The target is the outer-membrane lipoprotein carrier protein of Acetobacter, which belongs to a family that ferries lipoproteins across the periplasm. Its binding site is formed mainly by β-strands, with aromatic and aliphatic side chains bordered by polar and charged loops.

Target sequence: MVWSGMLSLAGCAGTKKPSDAGRQVQINRVEQYLRTVHLNAVPFTQLWPDGATGMGQLTYSPGYLYLFYQDPPGTELKARGLHAVYKDGQNGSETSMGLAHNPLGLLMGNPIVLSGAVMVTDVRQQPGVLQISLARAANPSQGLVTLTFADSNNTLSLSDIHVTDERRRTLEVHLLQQG

The starting design is a 64-residue minibinder: MKKLKLVDIDPFFGPNTIILYYEDEDGKEYTVHIKNGKIVYADDNPEAKELAEEFIEEHPEYFQ

Co-folded model of the target and the binder:
């Protein structure tokens, strides 16, 4: 089997690549989850690529993302579609930013579609866990988003969002959801 | 050399970090990463680096 030679180095020990039919089933489950989920002020922790840490609450629904930071205080990101405003808590400034080039924008479709402009680069499973990686189909090397779900009783719950840039630096968001 | 246009600014990838996205006329993308007001990475395009240096000078509010 050319398993190791053809697979990404995403690298969770004990994860397995599903069959082609199983892969599509999992993609469909994630797509449906993202189209219907309403995360309301869910606590999160964040690790930036340089080792800095943060924490706050995350709100997400189709086409909308809001990160409110308790640490660093006064910092927030509010996104609708592919446009976001980042408020820097240190100086109170606000920056308009686009998400068309940030891999986080891959989550901003309304409705989200995990095909066409969005390419699923990897699907991995282990007991109770589903992981999926997404990239821009037009430029997959520019970065990716990896989502990790708790998968219990055929119900997905988002646990982690990893955003990886073209220099392979990763921003990690961990959601503190209860069951 | 093809003309570059600044199409996005991204402050999200770290404290005191700004990523600038430039596109040429064919839609090819070039990024420049600025940390603490200094370029720490640039794609291989001399105009992108030059434009990013101008951005730093013109927008000190991002780097204070």
């Amino acid at each position: 089997m050319v398993w190791s030679g053809m697979l990404s180095l995403a690298g969770c020990a004990g994860t397995k690549k599903p069959s082609d039919a199983g892969r599509q089933v999992q993609i469909n489950r994630v797509e449906q989850y993202l189209r219907t989920v309403h995360l309301n002020a869910v606590p999160f922790t964040q690790l930036w690529p340089d080792g800095a840490t943060g924490m706050g609450q995350l709100t997400y629904s189709p086409g909308y993302l809001y990160l409110f930071y308790q640490d660093p205080p006064g910092t927030e990101l509010k996104a609708r579609g592919l446009h976001a405003v980042y408020k820097d808590g240190q100086n109170g400034s606000e920056t308009s930013m686009g998400l068309a080039h940030n891999p986080l924008g891959l989550l901003m479709g309304n409705p989200i579609v995990l095909s066409g402009a969005v390419m699923v680069t990897d699907v991995r499973q282990q007991p109770g866990v589903l992981q999926i990686s997404l990239a821009r189909a037009a430029n997959p090397s520019q970065g990716l988003v990896t989502l990790t779900f708790a998968d219990s009783n055929n119900t997905l719950s988002l646990s982690d969002i990893h955003v990886t840039d073209e220099r392979r630096r990763t921003l990690e968001v961990h959601l503190l959801q209860q069951g | 050399m093809k003309k570059l246009k600044l199409v996005d600014i991204d402050p999200f990838f770290g404290p005191n970090t700004i990523i600038l996205y430039y596109e040429d006329e064919d839609g090819k993308e070039y990024t420049v990463h600025i940390k603490n007001g200094k370029i720490v990475y640039a794609d291989d395009n001399p105009e992108a680096k030059e434009l990013a240096e101008e951005f730093i000078e013109e927008h000190p509010e991002y780097f204070q």

Each round makes one replacement in the incumbent, the best binder so far. All structures and effects described here come from computation, and none has been measured in an experiment.

## Round 1: Y62N

Y62N, in a loop near the binder's C-terminus, leaves predicted stability about the same. Tyr62 rests against target Thr95, whereas asparagine hydrogen-bonds to target Ser93 and Thr95. The polar contacts may compensate for the lost ring, and the starting design remains the incumbent.

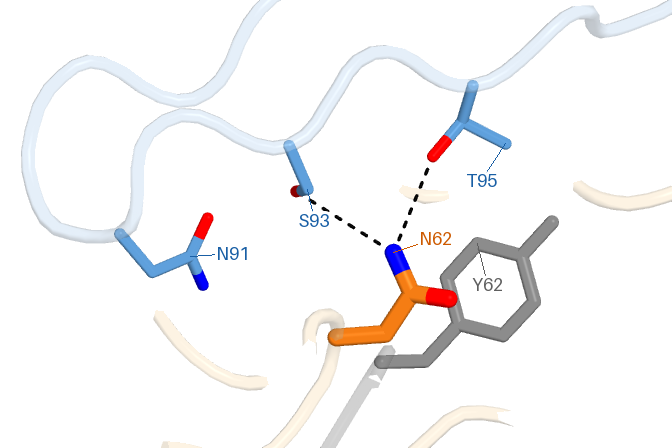
Y62N is shown beside target Asn91, Ser93 and Thr95, with the old side chain in gray, the new one in orange and target residues in blue. The close-ups each come from a single predicted structure, whose polar contacts are dashed; the discussion ignores those that don't recur across predictions.

## Round 2: Y21Q

On the binder's second strand, Y21Q is expected to neither help nor hurt. Glutamine lies against target His101, as tyrosine does. Elsewhere, binder Val40 gains contact with target Arg167, while binder Asp8 loses its packing against His101 and binder Lys35 its salt bridge to target Asp50. The aromatic ring appears dispensable, but with nothing gained, Tyr21 stays.

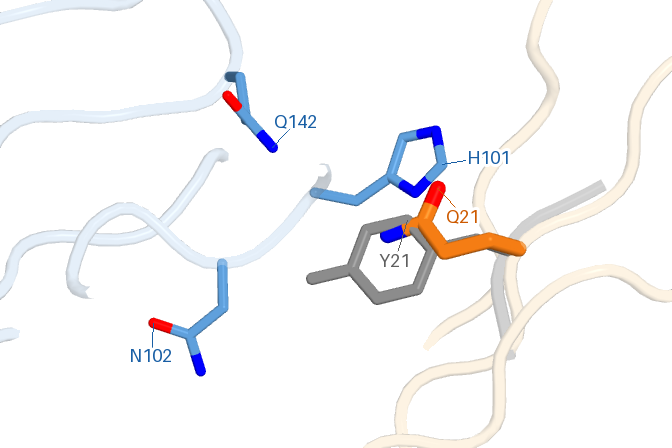
Y21Q is shown with target His101, Asn102 and Gln142.

## Round 3: H33E

The third-strand replacement H33E is predicted to be roughly neutral. His33 hydrogen-bonds to target Glu166 and Arg169 and leans on Arg167. Glutamate forms salt bridges with both arginines but also approaches the negative charge of target Asp165. Attraction and repulsion plausibly cancel on this mixed surface, and the incumbent keeps His33.

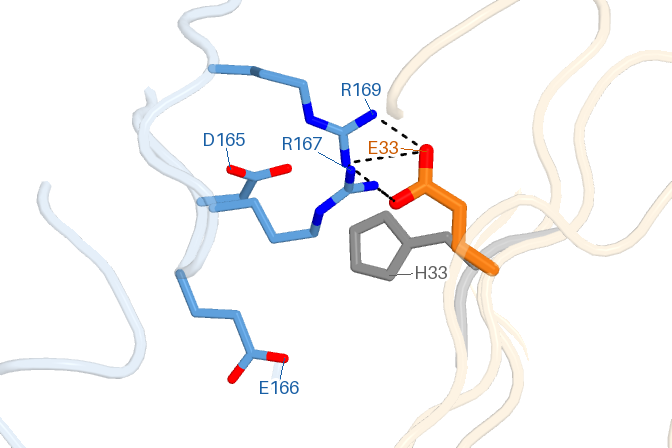
H33E is shown with target Asp165, Glu166, Arg167 and Arg169.

## Round 4: D8R

D8R, on the first strand, is predicted to destabilize the complex severely. Asp8 fits against target Gly98 and His101, hydrogen-bonding to the glycine backbone and to the histidine. With arginine, the binder cannot be placed reliably, so its new contacts are unknown. A long, positive side chain probably cannot reproduce this compact polar arrangement. The replacement is discarded.

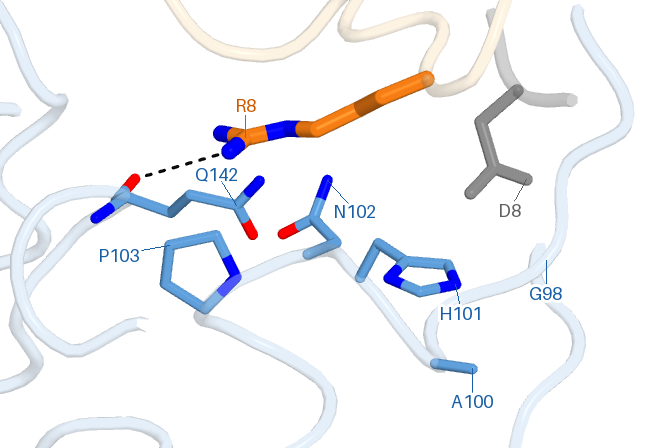
D8R is shown among target residues including Gly98, His101 and Asn102.

## Round 5: Y21E

Y21E is expected to hurt binding. Glutamate still contacts target His101 from the second strand, but binder Asp8 loses both its hydrogen bond and its packing with that histidine, and binder Tyr62 no longer rests on target Thr95. Since the similarly sized glutamine is tolerated, charge is the likely cause: binder Asp8 and Glu29 already place carboxylates around His101. Tyr21 is retained.

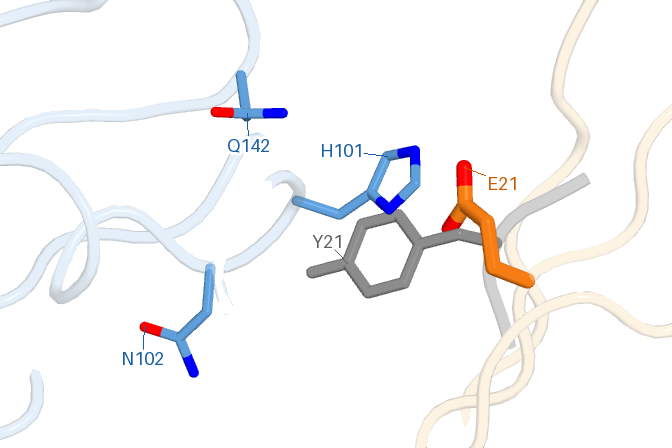
Y21E is shown near target His101, Asn102 and Gln142.

## Round 6: E23W

Predicted stability is essentially unchanged by E23W, further along the second strand. Glutamate and tryptophan each only graze target His101. Tolerance of such different side chains suggests a peripheral position where a large ring finds little to bury itself against. The incumbent is unchanged.

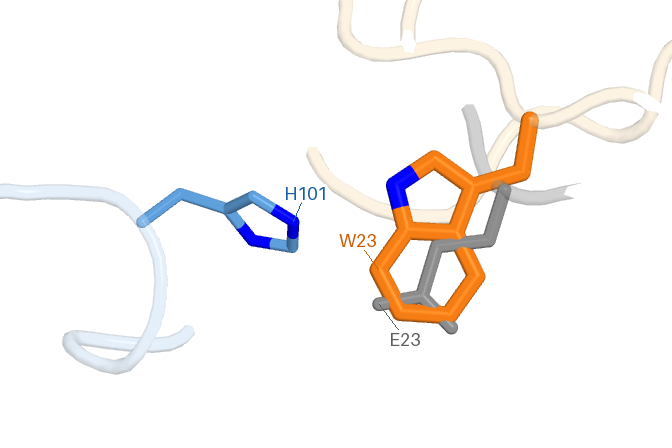
E23W is shown with target His101.

## Round 7: F13L

F13L, in the loop between the binder's first two strands, is predicted to destabilize the complex. Phe13 sits against target Val163, Asp165 and Leu171, and leucine reaches the same residues. Binder Tyr62 meanwhile exchanges packing for a hydrogen bond at target Thr95. These contacts do not clearly explain the loss, although the larger, flat ring may fill this mostly nonpolar patch better. Phe13 stays.

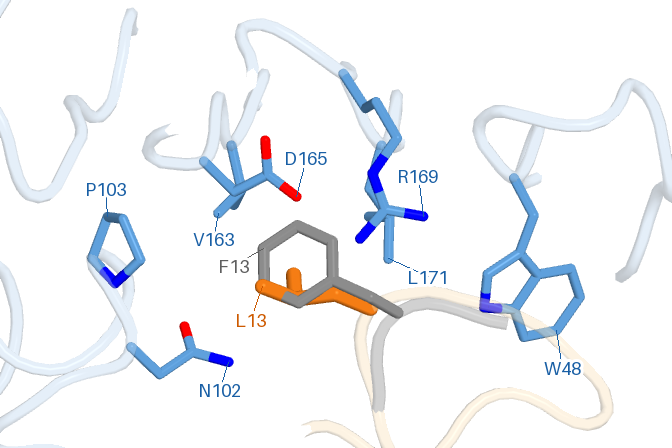
F13L is shown among target residues including Trp48, Val163, Asp165 and Leu171.

## Round 8: F13S

At the same loop position, F13S is expected to hurt. The ring that covers target Val163, Asp165 and Leu171 gives way to a small hydroxyl side chain, and no dependable bound arrangement emerges. Together with the leucine result, this suggests that the patch prefers a bulky aromatic partner. Serine is not adopted.

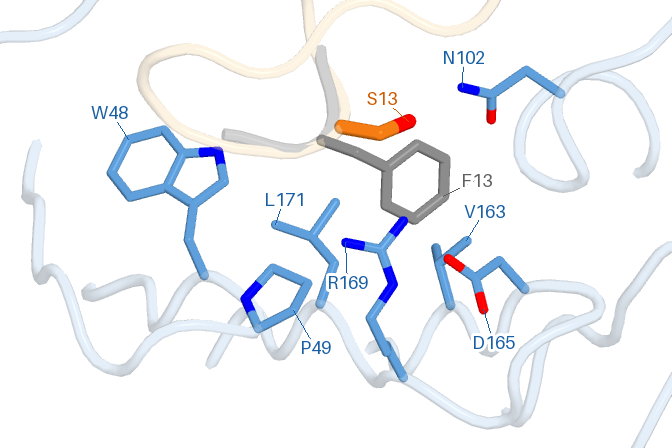
F13S is shown with nearby target residues, including Val163, Asp165 and Leu171.

## Round 9: T17S

T17S, on the second strand, is predicted to stabilize the complex. Thr17 has no persistent contact with the target, and serine only brushes target Arg169. Elsewhere, binder Tyr62 gains a hydrogen bond to target Thr95. The local contacts offer little explanation, though removing a methyl group may let the binder settle differently. The T17S design becomes the incumbent.

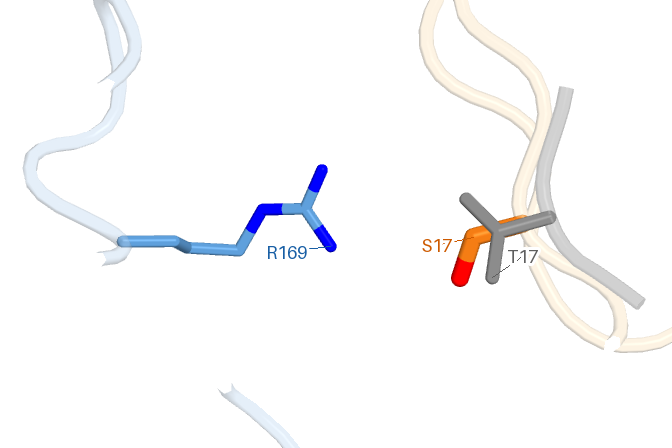
T17S is shown with target Arg169.

## Round 10: E61K

In the C-terminal loop, E61K is expected to help binding. Glu61 uses its own backbone to hydrogen-bond to target Asn91, whereas Lys61 lies against target Gly92 and bonds to that residue's backbone. Binder His33 also gains a hydrogen bond to target Arg167. No new salt bridge appears, so the benefit may reflect a closer fit to this uncharged polar stretch. The incumbent is now T17S+E61K.

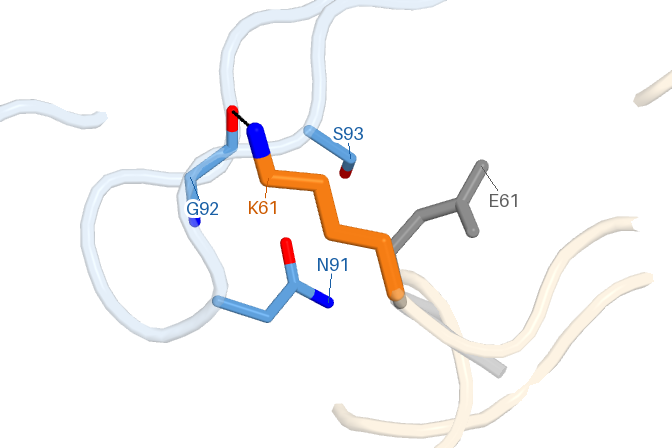
E61K is shown with target Asn91, Gly92 and Ser93.

## Round 11: D10Q

The first-strand replacement D10Q is predicted to destabilize the complex greatly. Asp10 hydrogen-bonds to target Asn102, while the glutamine variant's placement is too uncertain to assign contacts. Glutamine both lengthens the side chain and removes its charge, and either change could disturb the geometry just ahead of the binder's hydrophobic loop. Asp10 is kept.

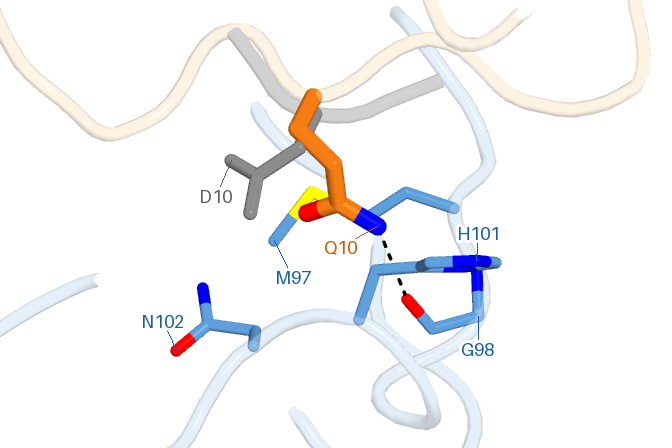
D10Q is shown with target Met97, Gly98, His101 and Asn102.

## Round 12: D8N

D8N is predicted to stabilize the complex. Asparagine preserves aspartate's hydrogen bonds to the target's Gly98 backbone and His101, along with its packing against both, while binder Phe12 loses contact with target Met97. The contacts therefore do not account for the gain. One possibility is that a neutral amide eases crowding of negative charge while keeping the short shape that arginine lacks. D8N joins T17S+E61K in the incumbent.

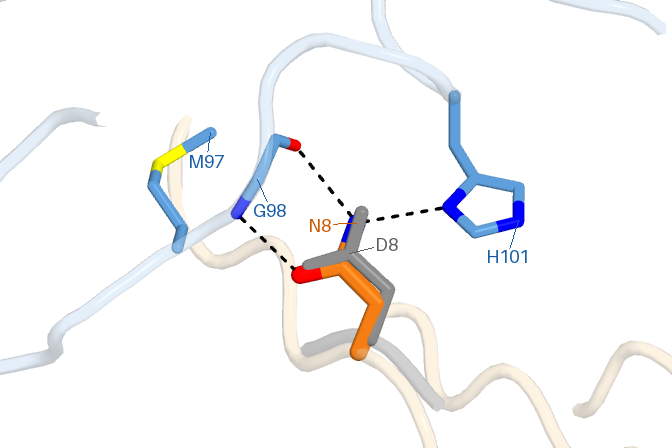
D8N is shown with target Met97, Gly98 and His101.

## Round 13: Y21S

On the second strand, Y21S is expected to hurt. Serine scarcely reaches target His101, against which tyrosine rests, and binder Asn8 loses its hydrogen bond to that histidine. Binder Tyr62 also loses its backbone bond to target Asn91 and its packing with Thr95, although binder His33 gains contact with target Glu166. Serine and glutamate both disrupt the bond between position 8 and His101, whereas glutamine preserves it, suggesting that a long, neutral side chain supports this arrangement. Tyr21 remains.

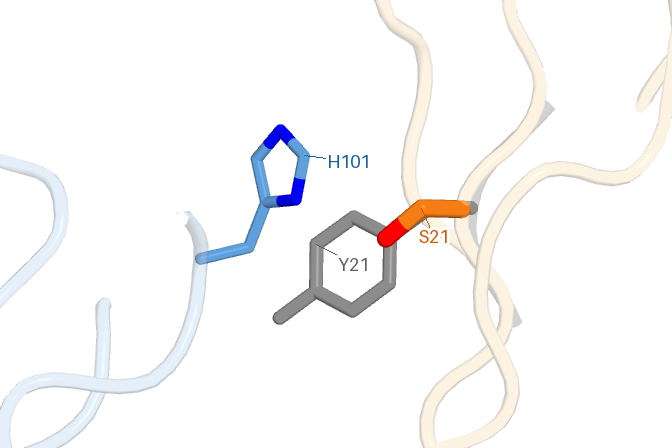
Y21S is shown with target His101.

## Round 14: K49E

K49E, in the binder's helix, makes no appreciable difference to predicted binding. Neither lysine nor glutamate maintains contact with the target, which probably explains why the charge reversal is tolerated. It is not carried forward.

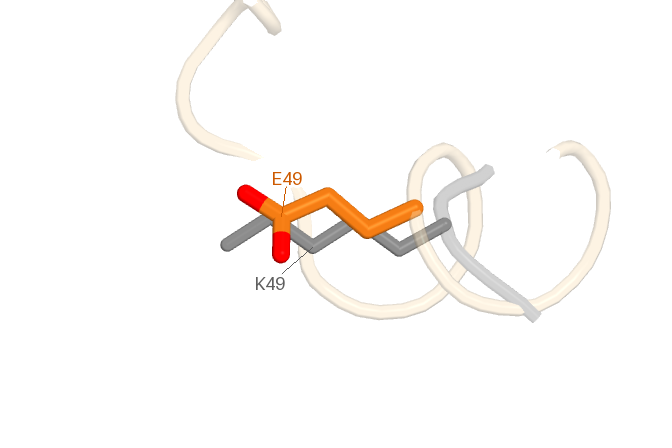
K49E is shown with no target residue close enough to be drawn.

## Round 15: K61E

K61E, which restores the original loop residue, is predicted to destabilize the complex. In the incumbent, Lys61 lies along target Asn91, Gly92 and Ser93. Glutamate only skims Asn91 and Ser93, and binder Tyr62 loses its backbone hydrogen bond to Asn91. This agrees with round 10 and suggests that lysine's closer fit also matters with Asn8 present. Lys61 is retained.

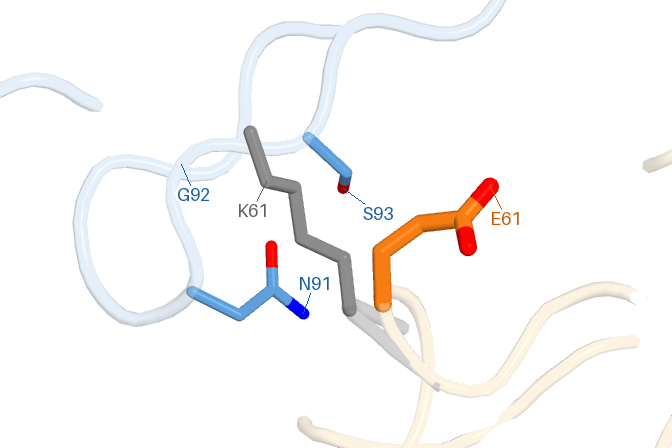
K61E is shown with target Asn91, Gly92 and Ser93.

## Final design and target preferences

The best design is D8N+T17S+E61K. It is predicted to form a much more stable complex than the starting design, and its interface is modelled with confidence.

Final sequence: MKKLKLVNIDPFFGPNSIILYYEDEDGKEYTVHIKNGKIVYADDNPEAKELAEEFIEEHPKYFQ

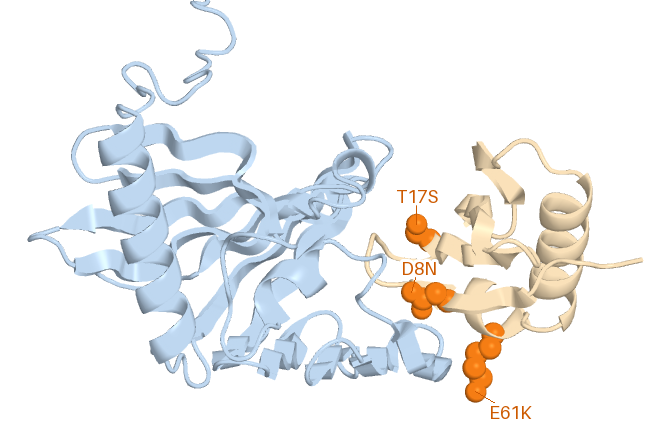
The whole final complex is shown with the target in pale blue, the binder in pale orange and the side chains changed by D8N+T17S+E61K as orange spheres.

The predictions favor a hydrophobic binder loop surrounded by well-fitted polar side chains. In that loop, Pro11 meets target Tyr86, Thr95 and Met97, and Pro15 meets target Trp48 and Ala52. Binder Phe12 nestles among target Leu67, Leu77, Tyr86, Leu104 and Leu171, with its backbone bonded to Trp48. These loop positions are never varied, so their importance is inferred from contacts alone. At position 13, facing target Val163 and Leu171, phenylalanine is preferred over both leucine and serine.

Around this core, the predictions favor a short hydrogen-bonding residue at binder position 8, with asparagine the best tried, and aspartate at position 10, opposite target Asn102. They also favor serine over threonine at 17, a neutral residue long enough to reach target His101 at 21, and lysine over glutamate at 61. The replacements tried at 23, 33, 49 and 62 offer no expected advantage. The choices most strongly disfavored are arginine at 8 and glutamine at 10, followed by smaller side chains at 13, glutamate or serine at 21, and glutamate at 61.